# Designing an antibody against a glutaredoxin domain-containing protein

Target, a glutaredoxin domain-containing protein: MQQTVIVYTAPGCPDCAAVKQFLHERGIAFEERDISHPDVAQEAKTRYGVRIAPITVLGDAFFYGTFQDQRPKLDAALQK

Starting antibody Fv (H: heavy, L: light, each numbered sequentially; unprefixed residues are the target's): VH: QVQLVQSGAEVKKPGSSVKVSCKSSGGSLRDYIISWVRQAPGQGLDWMGGIVVLYGYTAYAQKFQGRVTISADIFSNTAYMELNSLTSEDTAVYFCARDSIGGEIFGFDVWGQGTTVTVSS VL: QSALTQPPAVSGTPGQRVTISCSGSDSNIGGNYVNWYQQFPGTAPKLLIYSNNKRPSVVPDRFSGSKSGTSASLAISGLQSEDEAEYYCAAEEGTPISWVFGGGTQLTVL

A model of the two together, with the target as the first chain:
Amino acid sequence: MQQTVIVYTAPGCPDCAAVKQFLHERGIAFEERDISHPDVAQEAKTRYGVRIAPITVLGDAFFYGTFQDQRPKLDAALQK
Amino acid sequence: QVQLVQSGAEVKKPGSSVKVSCKSSGGSLRDYIISWVRQAPGQGLDWMGGIVVLYGYTAYAQKFQGRVTISADIFSNTAYMELNSLTSEDTAVYFCARDSIGGEIFGFDVWGQGTTVTVSS
Amino acid sequence: QSALTQPPAVSGTPGQRVTISCSGSDSNIGGNYVNWYQQFPGTAPKLLIYSNNKRPSVVPDRFSGSKSGTSASLAISGLQSEDEAEYYCAAEEGTPISWVFGGGTQLTVL
């Protein structure tokens, strides 16, 4: 199963860095998209209904909030 | 059923500061943005700034940069706006309003009742 | 200094359709959703339209919004005396949480 992995980030975002580190430590490749660019921000809003980074997309699922909020959900989703 | 309840009216002297509170009842502020919007007598709405409560991230309109501080306390479920170096031009009604990080509605779906601040010598 | 330009006043008679224009730029209306707020004297504003053209469930369907390019429009059909209020457009500009308002439009029902 191929799973799209995208992380929407913003400049100076510690929780964004924590999400990226979490994925990197697990050998999970991801595409990073910077929501400070207006077209990227609009993409996040229309696709996921979220406007504040970090936003983590795993296939058809997505997660937002702090890294602490996301971590248990990411763990569950990555265990299948 | 969520309500934002603001602190009472204030009369201030030029050069002083004011701090207005905005307490949420019926729901937590944790996952929201709280913005502050003011309205001088006979004038329009003027966005001052806001805070993403969960992250503590703030943004301020340029004309208030350096004079306004917006904060929130998740424990007390209350947001605050402090405006320093008051002049008579700061006489206005100050509203807090809730905005969403994510979901169906972006924008101010819940407003406080407003706090009148009068600056006079 | 409103970033969004609205006519200061519009008027209509009961039953008419009126429109309120809102003109901005690429950095606000052009790239972002537009909201409309209704305000009666002495009260807080109320969300009337969000995401260009969507209504909260409590708002009657005779209120509608549209956006084209860097401009937006609020339409009120079947005008009623209780629609007499101030109307503000708003859009995001700058950071994701930063908003700009129009100068407001006073609607008078004759």
């Amino acid at each position: 199963m191929q799973q799209t992995v995208i992380v929407y980030t913003a400049p100076g975002c510690p929780d964004c860095a924590a999400v990226k580190q979490f994925l990197h430590e697990r050998g999970i490749a991801f595409e990073e998209r910077d929501i400070s660019h207006p077209d990227v921000a609009q993409e996040a809003k229309t696709r996921y209904g979220v406007r504040i980074a970090p936003i983590t997309v795993l296939g058809d699922a997505f997660f937002y909030g702090t890294f602490q909020d996301q971590r248990p959900k990411l763990d569950a989703a990555l265990q299948k | 059923q969520v309500q934002l309840v603001q602190s009472g009216a204030e009369v201030k002297k030029p050069g002083s500061s004011v701090k207005v509170s905005c307490k949420s009842s019926g729901g937590s502020l944790r996952d929201y943005i709280i913005s502050w919007v003011r309205q001088a007598p006979g004038q329009g709405l003027d966005w001052m700034g806001g805070i993403v409560v969960l992250y503590g991230y703030t943004a301020y309109a340029q004309k208030f940069q350096g004079r306004v501080t917006i904060s929130a306390d998740i424990f007390s479920n209350t947001a605050y706006m402090e405006l320093n170096s008051l002049t008579s031009e700061d006489t206005a009604v100050y509203f807090c309003a809730r905005d969403s990080i994510g979901g169906e509605i972006f924008g101010f779906d819940v407003w406080g009742q407003g706090t009148t601040v009068t600056v006079s010598s | 200094q409103s970033a969004l330009t609205q006519p200061p006043a519009v008027s209509g008679t009961p039953g008419q359709r009126v429109t309120i224009s809102c003109s901005g730029s690429d950095s606000n209306i052009g790239g972002n959703y537009v909201n409309w707020y209704q305000q009666f004297p002495g009260t807080a504003p109320k969300l009337l339209i969000y995401s260009n053209n969507k209504r909260p469930s409590v708002v009657p369907d005779r209120f509608s919004g549209s956006k084209s390019g860097t401009s937006a429009s609020l339409a009120i059909s079947g005008l009623q005396s209780e629609d007499e209020a101030e109307y503000y457009c708003a859009a995001e500009e700058g950071t994701p949480i930063s908003w700009v308002f129009g100068g407001g439009t006073q609607l008078t029902v004759l």

Every structure and binding outcome here is computed, not measured.

## Variant 1

Q: In the starting design, H:Y55 of CDR-H2 rests against I52, P54 and T66 and hydrogen-bonds to the G65 backbone. What does H:Y55V do?

A: It is predicted to diminish binding, so the starting design remains the current lead. Valine only grazes D15 and T66, and the L:P96 backbone loses its hydrogen bond to R51. A short side chain with no polar group probably cannot engage the target backbone here.

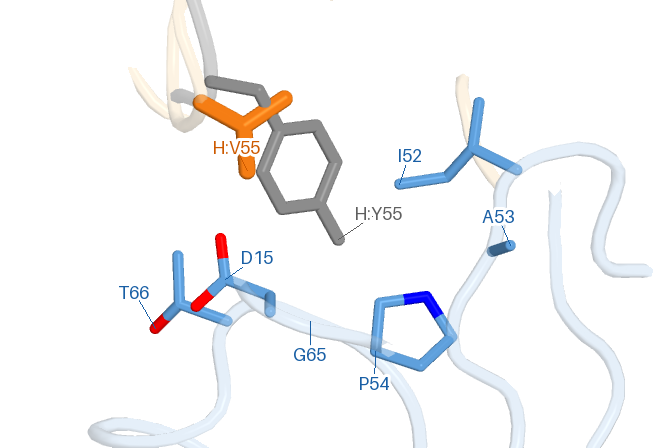
H:Y55V near target D15, I52, A53, P54, G65 and T66, with the old side chain gray, the new one orange and target residues blue. These views use one predicted model apiece and draw its polar contacts as dashes; a bond that most other predictions lack is treated as absent in the text.

## Variant 2

Q: H:D99 in CDR-H3 forms a salt bridge with R51. How does H:D99S compare?

A: Predicted affinity is lower. Serine still hydrogen-bonds to R51, but a neutral hydroxyl is likely a weaker partner for arginine than a carboxylate.

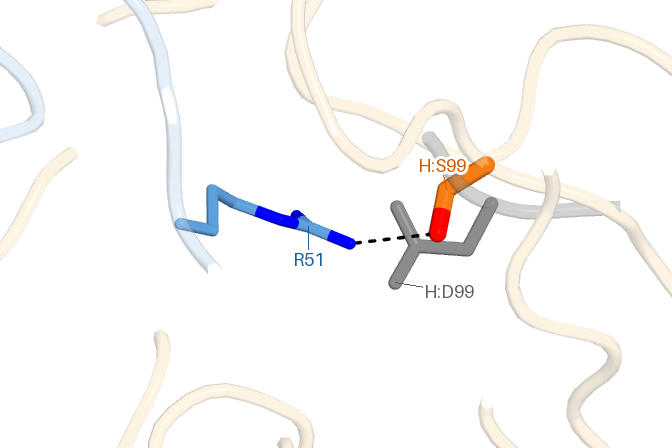
H:D99S beside target R51.

## Variant 3

Q: H:F106 in CDR-H3 lies against K45, G49, V50 and R51. What follows from H:F106N?

A: The variant is predicted to bind far more weakly, and no reliable complex emerges. A small amide probably cannot replace the broad nonpolar surface that the ring offers this patch.

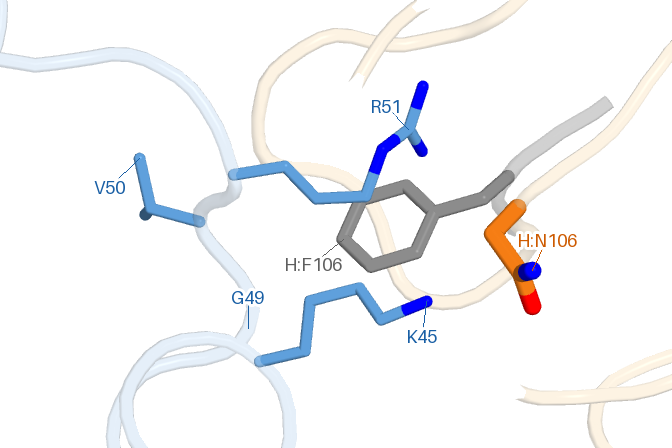
H:F106N with target K45, G49, V50 and R51.

## Variant 4

Q: What happens when H:D99G removes the side chain that pairs with R51?

A: The mutation is predicted to be very harmful, leaving the binding mode uncertain. Glycine offers neither aspartate's charge nor serine's hydrogen bond, and it may also loosen the loop.

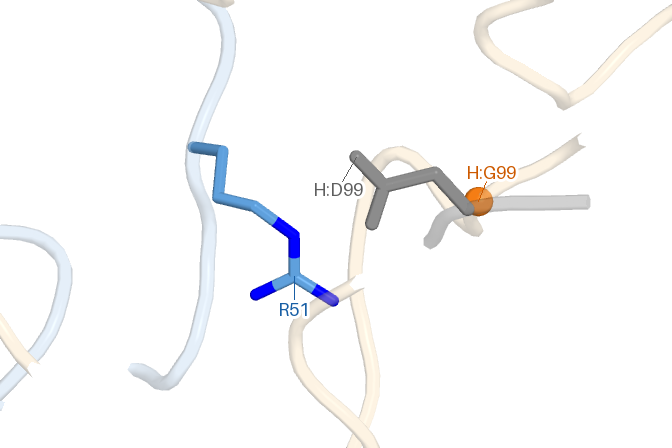
H:D99G beside target R51.

## Variant 5

Q: H:R30 in CDR-H1 forms a salt bridge with D69. In CDR-H3, H:G102 brushes G49, V50 and Y64, and H:G107 brushes R51. How does H:R30F + H:G102Y + H:G107L fare?

A: It is predicted to bind much worse, with no dependable placement on the target. Losing the charge pair or crowding the two glycine sites could be responsible, but these effects cannot be separated.

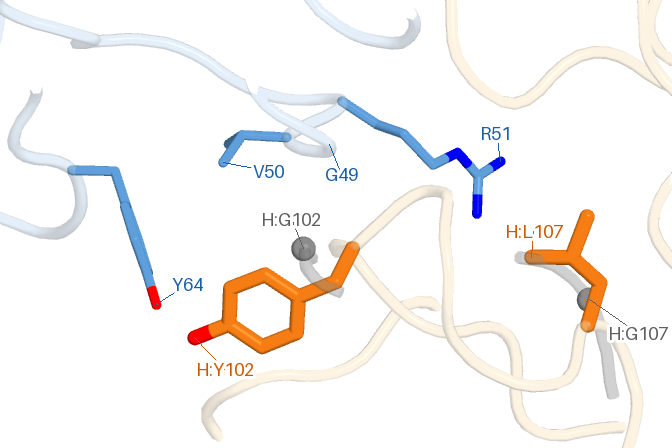
H:G102Y + H:G107L with target G49, V50, R51 and Y64.

## Variant 6

Q: H:L54 in CDR-H2 contacts T66, H:F106 covers K45, G49, V50 and R51, and L:Y33 in CDR-L1 skims Q42 and T46. What is the effect of H:L54R + H:F106I + L:Y33M?

A: Together they are predicted to diminish binding. H:R54 makes a salt bridge with D69, and H:D31 is no longer close to that like charge. However, H:I106 retains only R51, and L:M33 just skims Q42. The lost packing may outweigh the improved charge pairing.

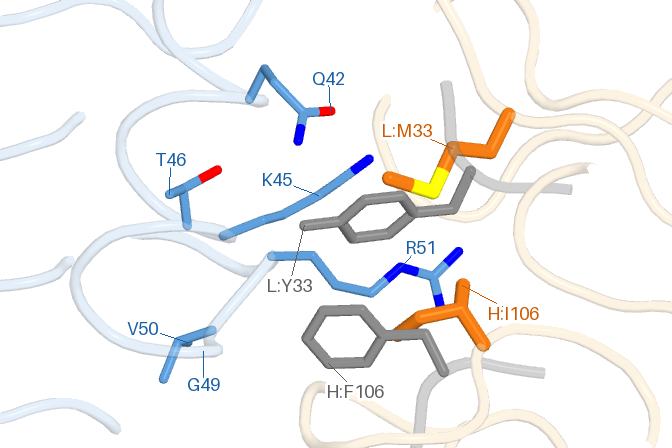
H:F106I + L:Y33M with target Q42, K45, T46, G49, V50 and R51.

## Variant 7

Q: H:R30 pairs with D69, H:G103 in CDR-H3 makes a backbone-to-backbone hydrogen bond with G49, and L:Y33 lightly meets Q42 and T46. What comes of H:R30K + H:G103N + L:Y33N?

A: Predicted affinity is much lower. H:N103 keeps the backbone bond, but neither H:K30 nor L:N33 holds a lasting contact. Lysine preserves the charge without preserving the salt bridge, which may contribute. Asparagine could also strain a turn suited to glycine.

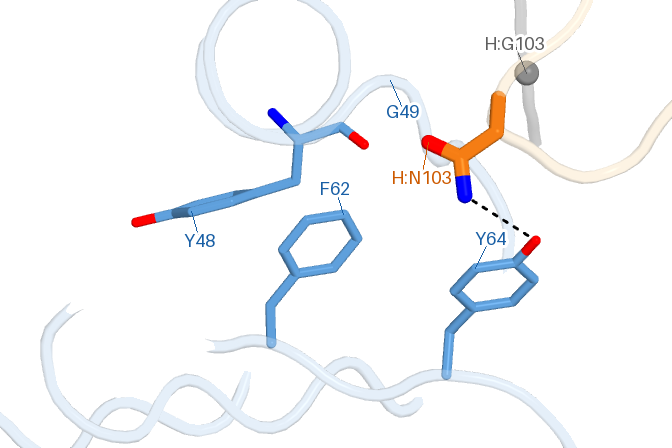
H:G103N with target Y48, G49, F62 and Y64.

## Variant 8

Q: H:I101 in CDR-H3 bonds backbone to backbone with R51 and nestles against I52 and Y64. H:F106 covers the patch around G49, and H:G107 grazes R51. How does H:I101R + H:F106E + H:G107V perform?

A: It is predicted to bind worse, and the antibody shifts position. H:R101 pairs with D69 while H:R30 lets go of it, H:E106 finds no stable partner, and H:V107 still grazes R51. H:I33 now meets I52, and H:Y55 leaves T66 for A10 and C13. Putting charges at two nonpolar anchors plausibly unseats the loop.

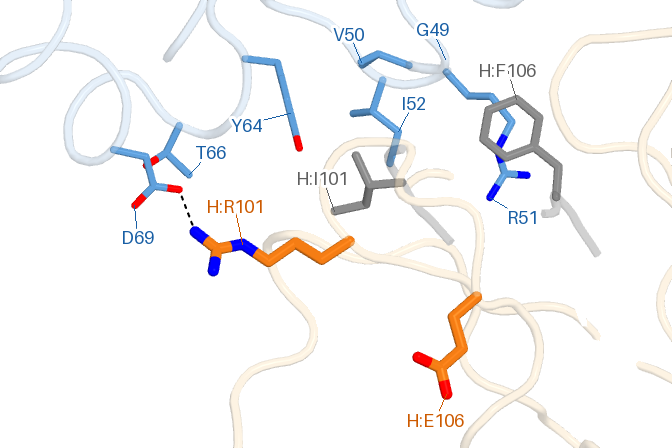
H:I101R + H:F106E with target G49, V50, R51, I52, Y64, T66 and D69.

## Variant 9

Q: H:G102 makes only faint contact with G49, V50 and Y64. What does H:G102L do alone?

A: The variant is predicted to bind more weakly. Leucine reaches Y64, but neighboring H:I101 loses its own contact there, while H:D31 moves clear of D69. A side chain this large seems to displace existing packing instead of adding to it.

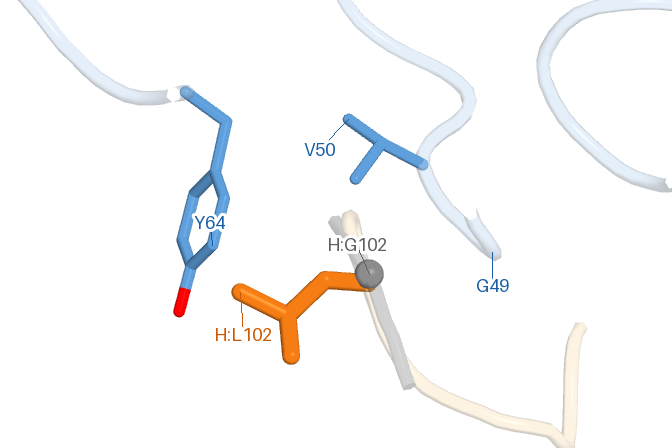
H:G102L with target G49, V50 and Y64.

## Variant 10

Q: L:G94 in CDR-L3 has no consistent contact with the target. What does L:G94D change?

A: It is predicted to boost binding and joins the current lead. Aspartate settles against P38 in a target helix. H:Y55 gains a hydrogen bond to the T66 backbone and L:N32 gains one to K45, while L:P96 loses its bond to R51. The aspartate forms no salt bridge, so the benefit may come from added contact and a small adjustment across the interface.

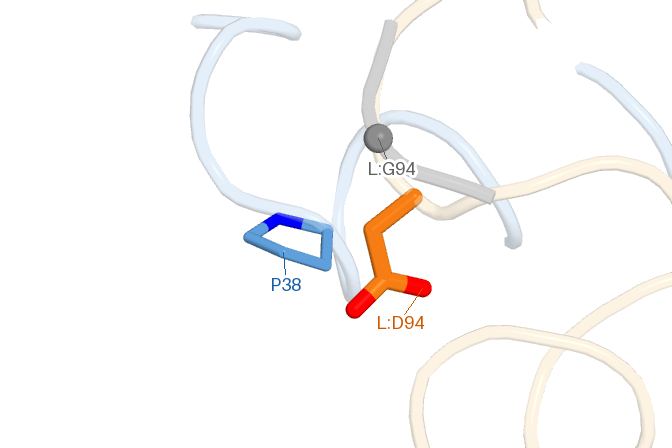
L:G94D near target P38, with the old binder superimposed on the new pose.

## Variant 11

Q: H:L54 touches T66, H:D99 pairs with R51, and the backbone of H:S100 hydrogen-bonds to R51 too. How does H:L54F + H:D99N + H:S100T turn out?

A: Predicted affinity is far lower, and the complex cannot be modelled with confidence. Neutralizing H:D99 is a likely contributor, given variants 2 and 4, though the other mutations may share the blame.

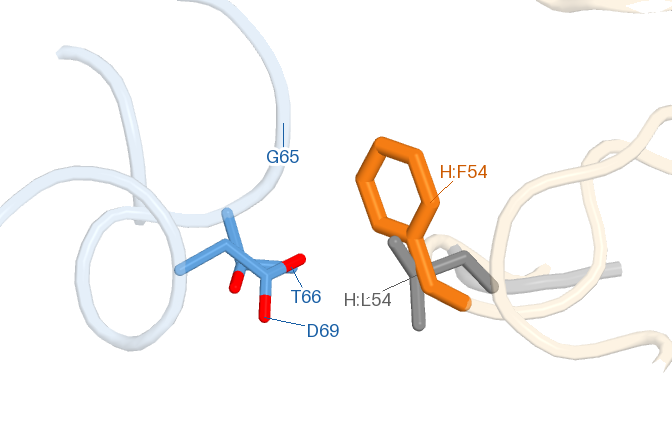
H:L54F with target G65, T66 and D69.

## Variant 12

Q: In the current lead, H:G102 brushes G49, V50 and Y64, H:F106 lies against K45, G49 and R51, and L:I97 in CDR-L3 skims R51 and I52. What about H:G102E + H:F106W + L:I97L?

A: The combination is predicted to be very harmful and yields no trustworthy structure. Glutamate may be too large and polar for its site, or tryptophan too bulky, but neither is tested alone.

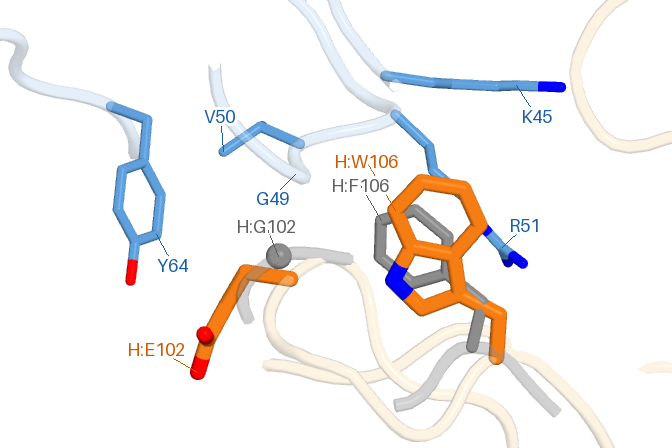
H:F106W + H:G102E with target K45, G49, V50, R51 and Y64.

## Variant 13

Q: H:Y55 now contacts I52 and T66 and hydrogen-bonds to the G65 and T66 backbone. H:I101 holds R51, I52 and Y64, while H:G102 grazes G49, V50 and Y64. What results from H:Y55Q + H:I101M + H:G102A?

A: This variant is predicted to bind more tightly, and all three mutations enter the current lead. H:Q55 hydrogen-bonds to the A53 backbone. H:M101 keeps the R51 backbone bond and the I52 contact but gives up Y64, which H:A102 now meets along with V50. The bond from L:N32 to K45 disappears.

Alanine may fit where leucine crowds, and glutamine offers a polar tip that valine lacks. Still, the gain cannot be assigned to any one mutation.

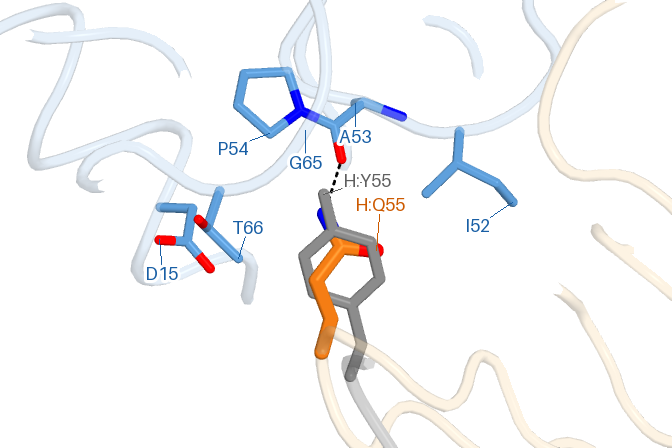
H:Y55Q with target D15, I52, A53, P54, G65 and T66.

## Variant 14

Q: L:T95 in CDR-L3 makes no sustained contact with the target. Does L:T95S matter?

A: It is predicted to be harmless, with about the same affinity, and is not carried forward. Serine also stays clear of the target, so the missing methyl group probably has little to affect.

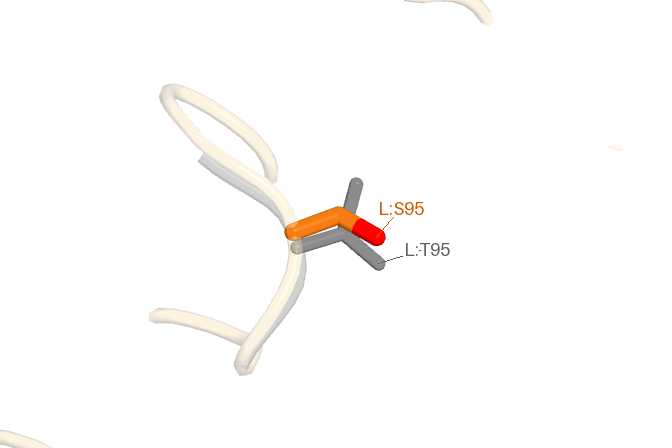
L:T95S, with no target residue near enough to draw.

## Variant 15

Q: H:L54 still rests against T66. What does H:L54Q do?

A: The variant is predicted to bind better and becomes the current lead. Glutamine keeps the contact with T66 and adds a hydrogen bond to its backbone. The amide likely satisfies a backbone group that leucine can only cover.

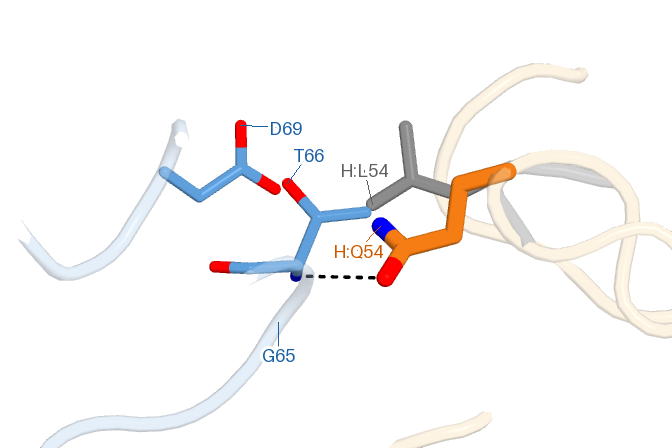
H:L54Q with target G65, T66 and D69.

## What the target wants

The best design carries H:L54Q + H:Y55Q + H:I101M + H:G102A + L:G94D. Its modelled interface is confident, and it is predicted to bind far better than the starting design.

Final sequence: VH: QVQLVQSGAEVKKPGSSVKVSCKSSGGSLRDYIISWVRQAPGQGLDWMGGIVVQQGYTAYAQKFQGRVTISADIFSNTAYMELNSLTSEDTAVYFCARDSMAGEIFGFDVWGQGTTVTVSS VL: QSALTQPPAVSGTPGQRVTISCSGSDSNIGGNYVNWYQQFPGTAPKLLIYSNNKRPSVVPDRFSGSKSGTSASLAISGLQSEDEAEYYCAAEEDTPISWVFGGGTQLTVL

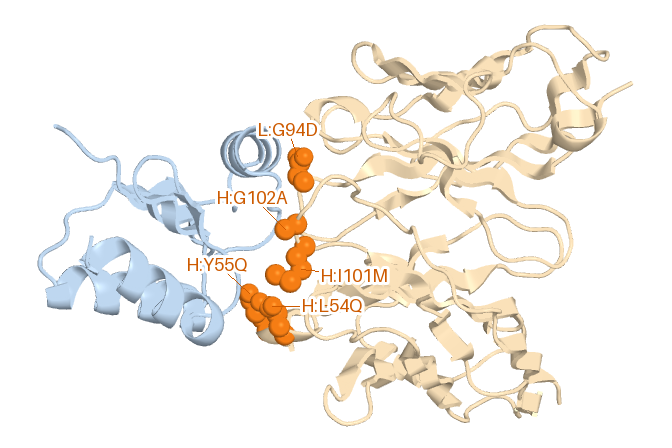
The final complex, with the target pale blue, the binder pale orange and side chains that differ from the start as orange spheres.

The predictions favor a binder built around the target loop from G49 to P54. R51 takes salt bridges from H:D99 and L:E92, the latter also reaching K45. Backbone hydrogen bonds from H:S100 and H:M101 to R51, and from H:G103 to G49, hold CDR-H3 along this loop.

Around that core, the models prefer nonpolar side chains of suitable size: phenylalanine at H:106 over K45, G49 and R51, with H:V52 and H:M101 against I52. Small alanine at H:102 fits against V50 and Y64, although its support, like that of H:M101 and H:Q55, comes from a combined variant.

Toward the edges, they favor glutamines at H:54 and H:55 for the backbone of T66 and A53, arginine at H:30 for D69, and aspartate at L:94 beside P38.

The predictions argue against removing the charge at H:99, replacing H:F106, placing a large residue at H:102 or a short nonpolar one at H:55. New salt bridges to D69 bring no predicted gain in the variants that also give up central packing.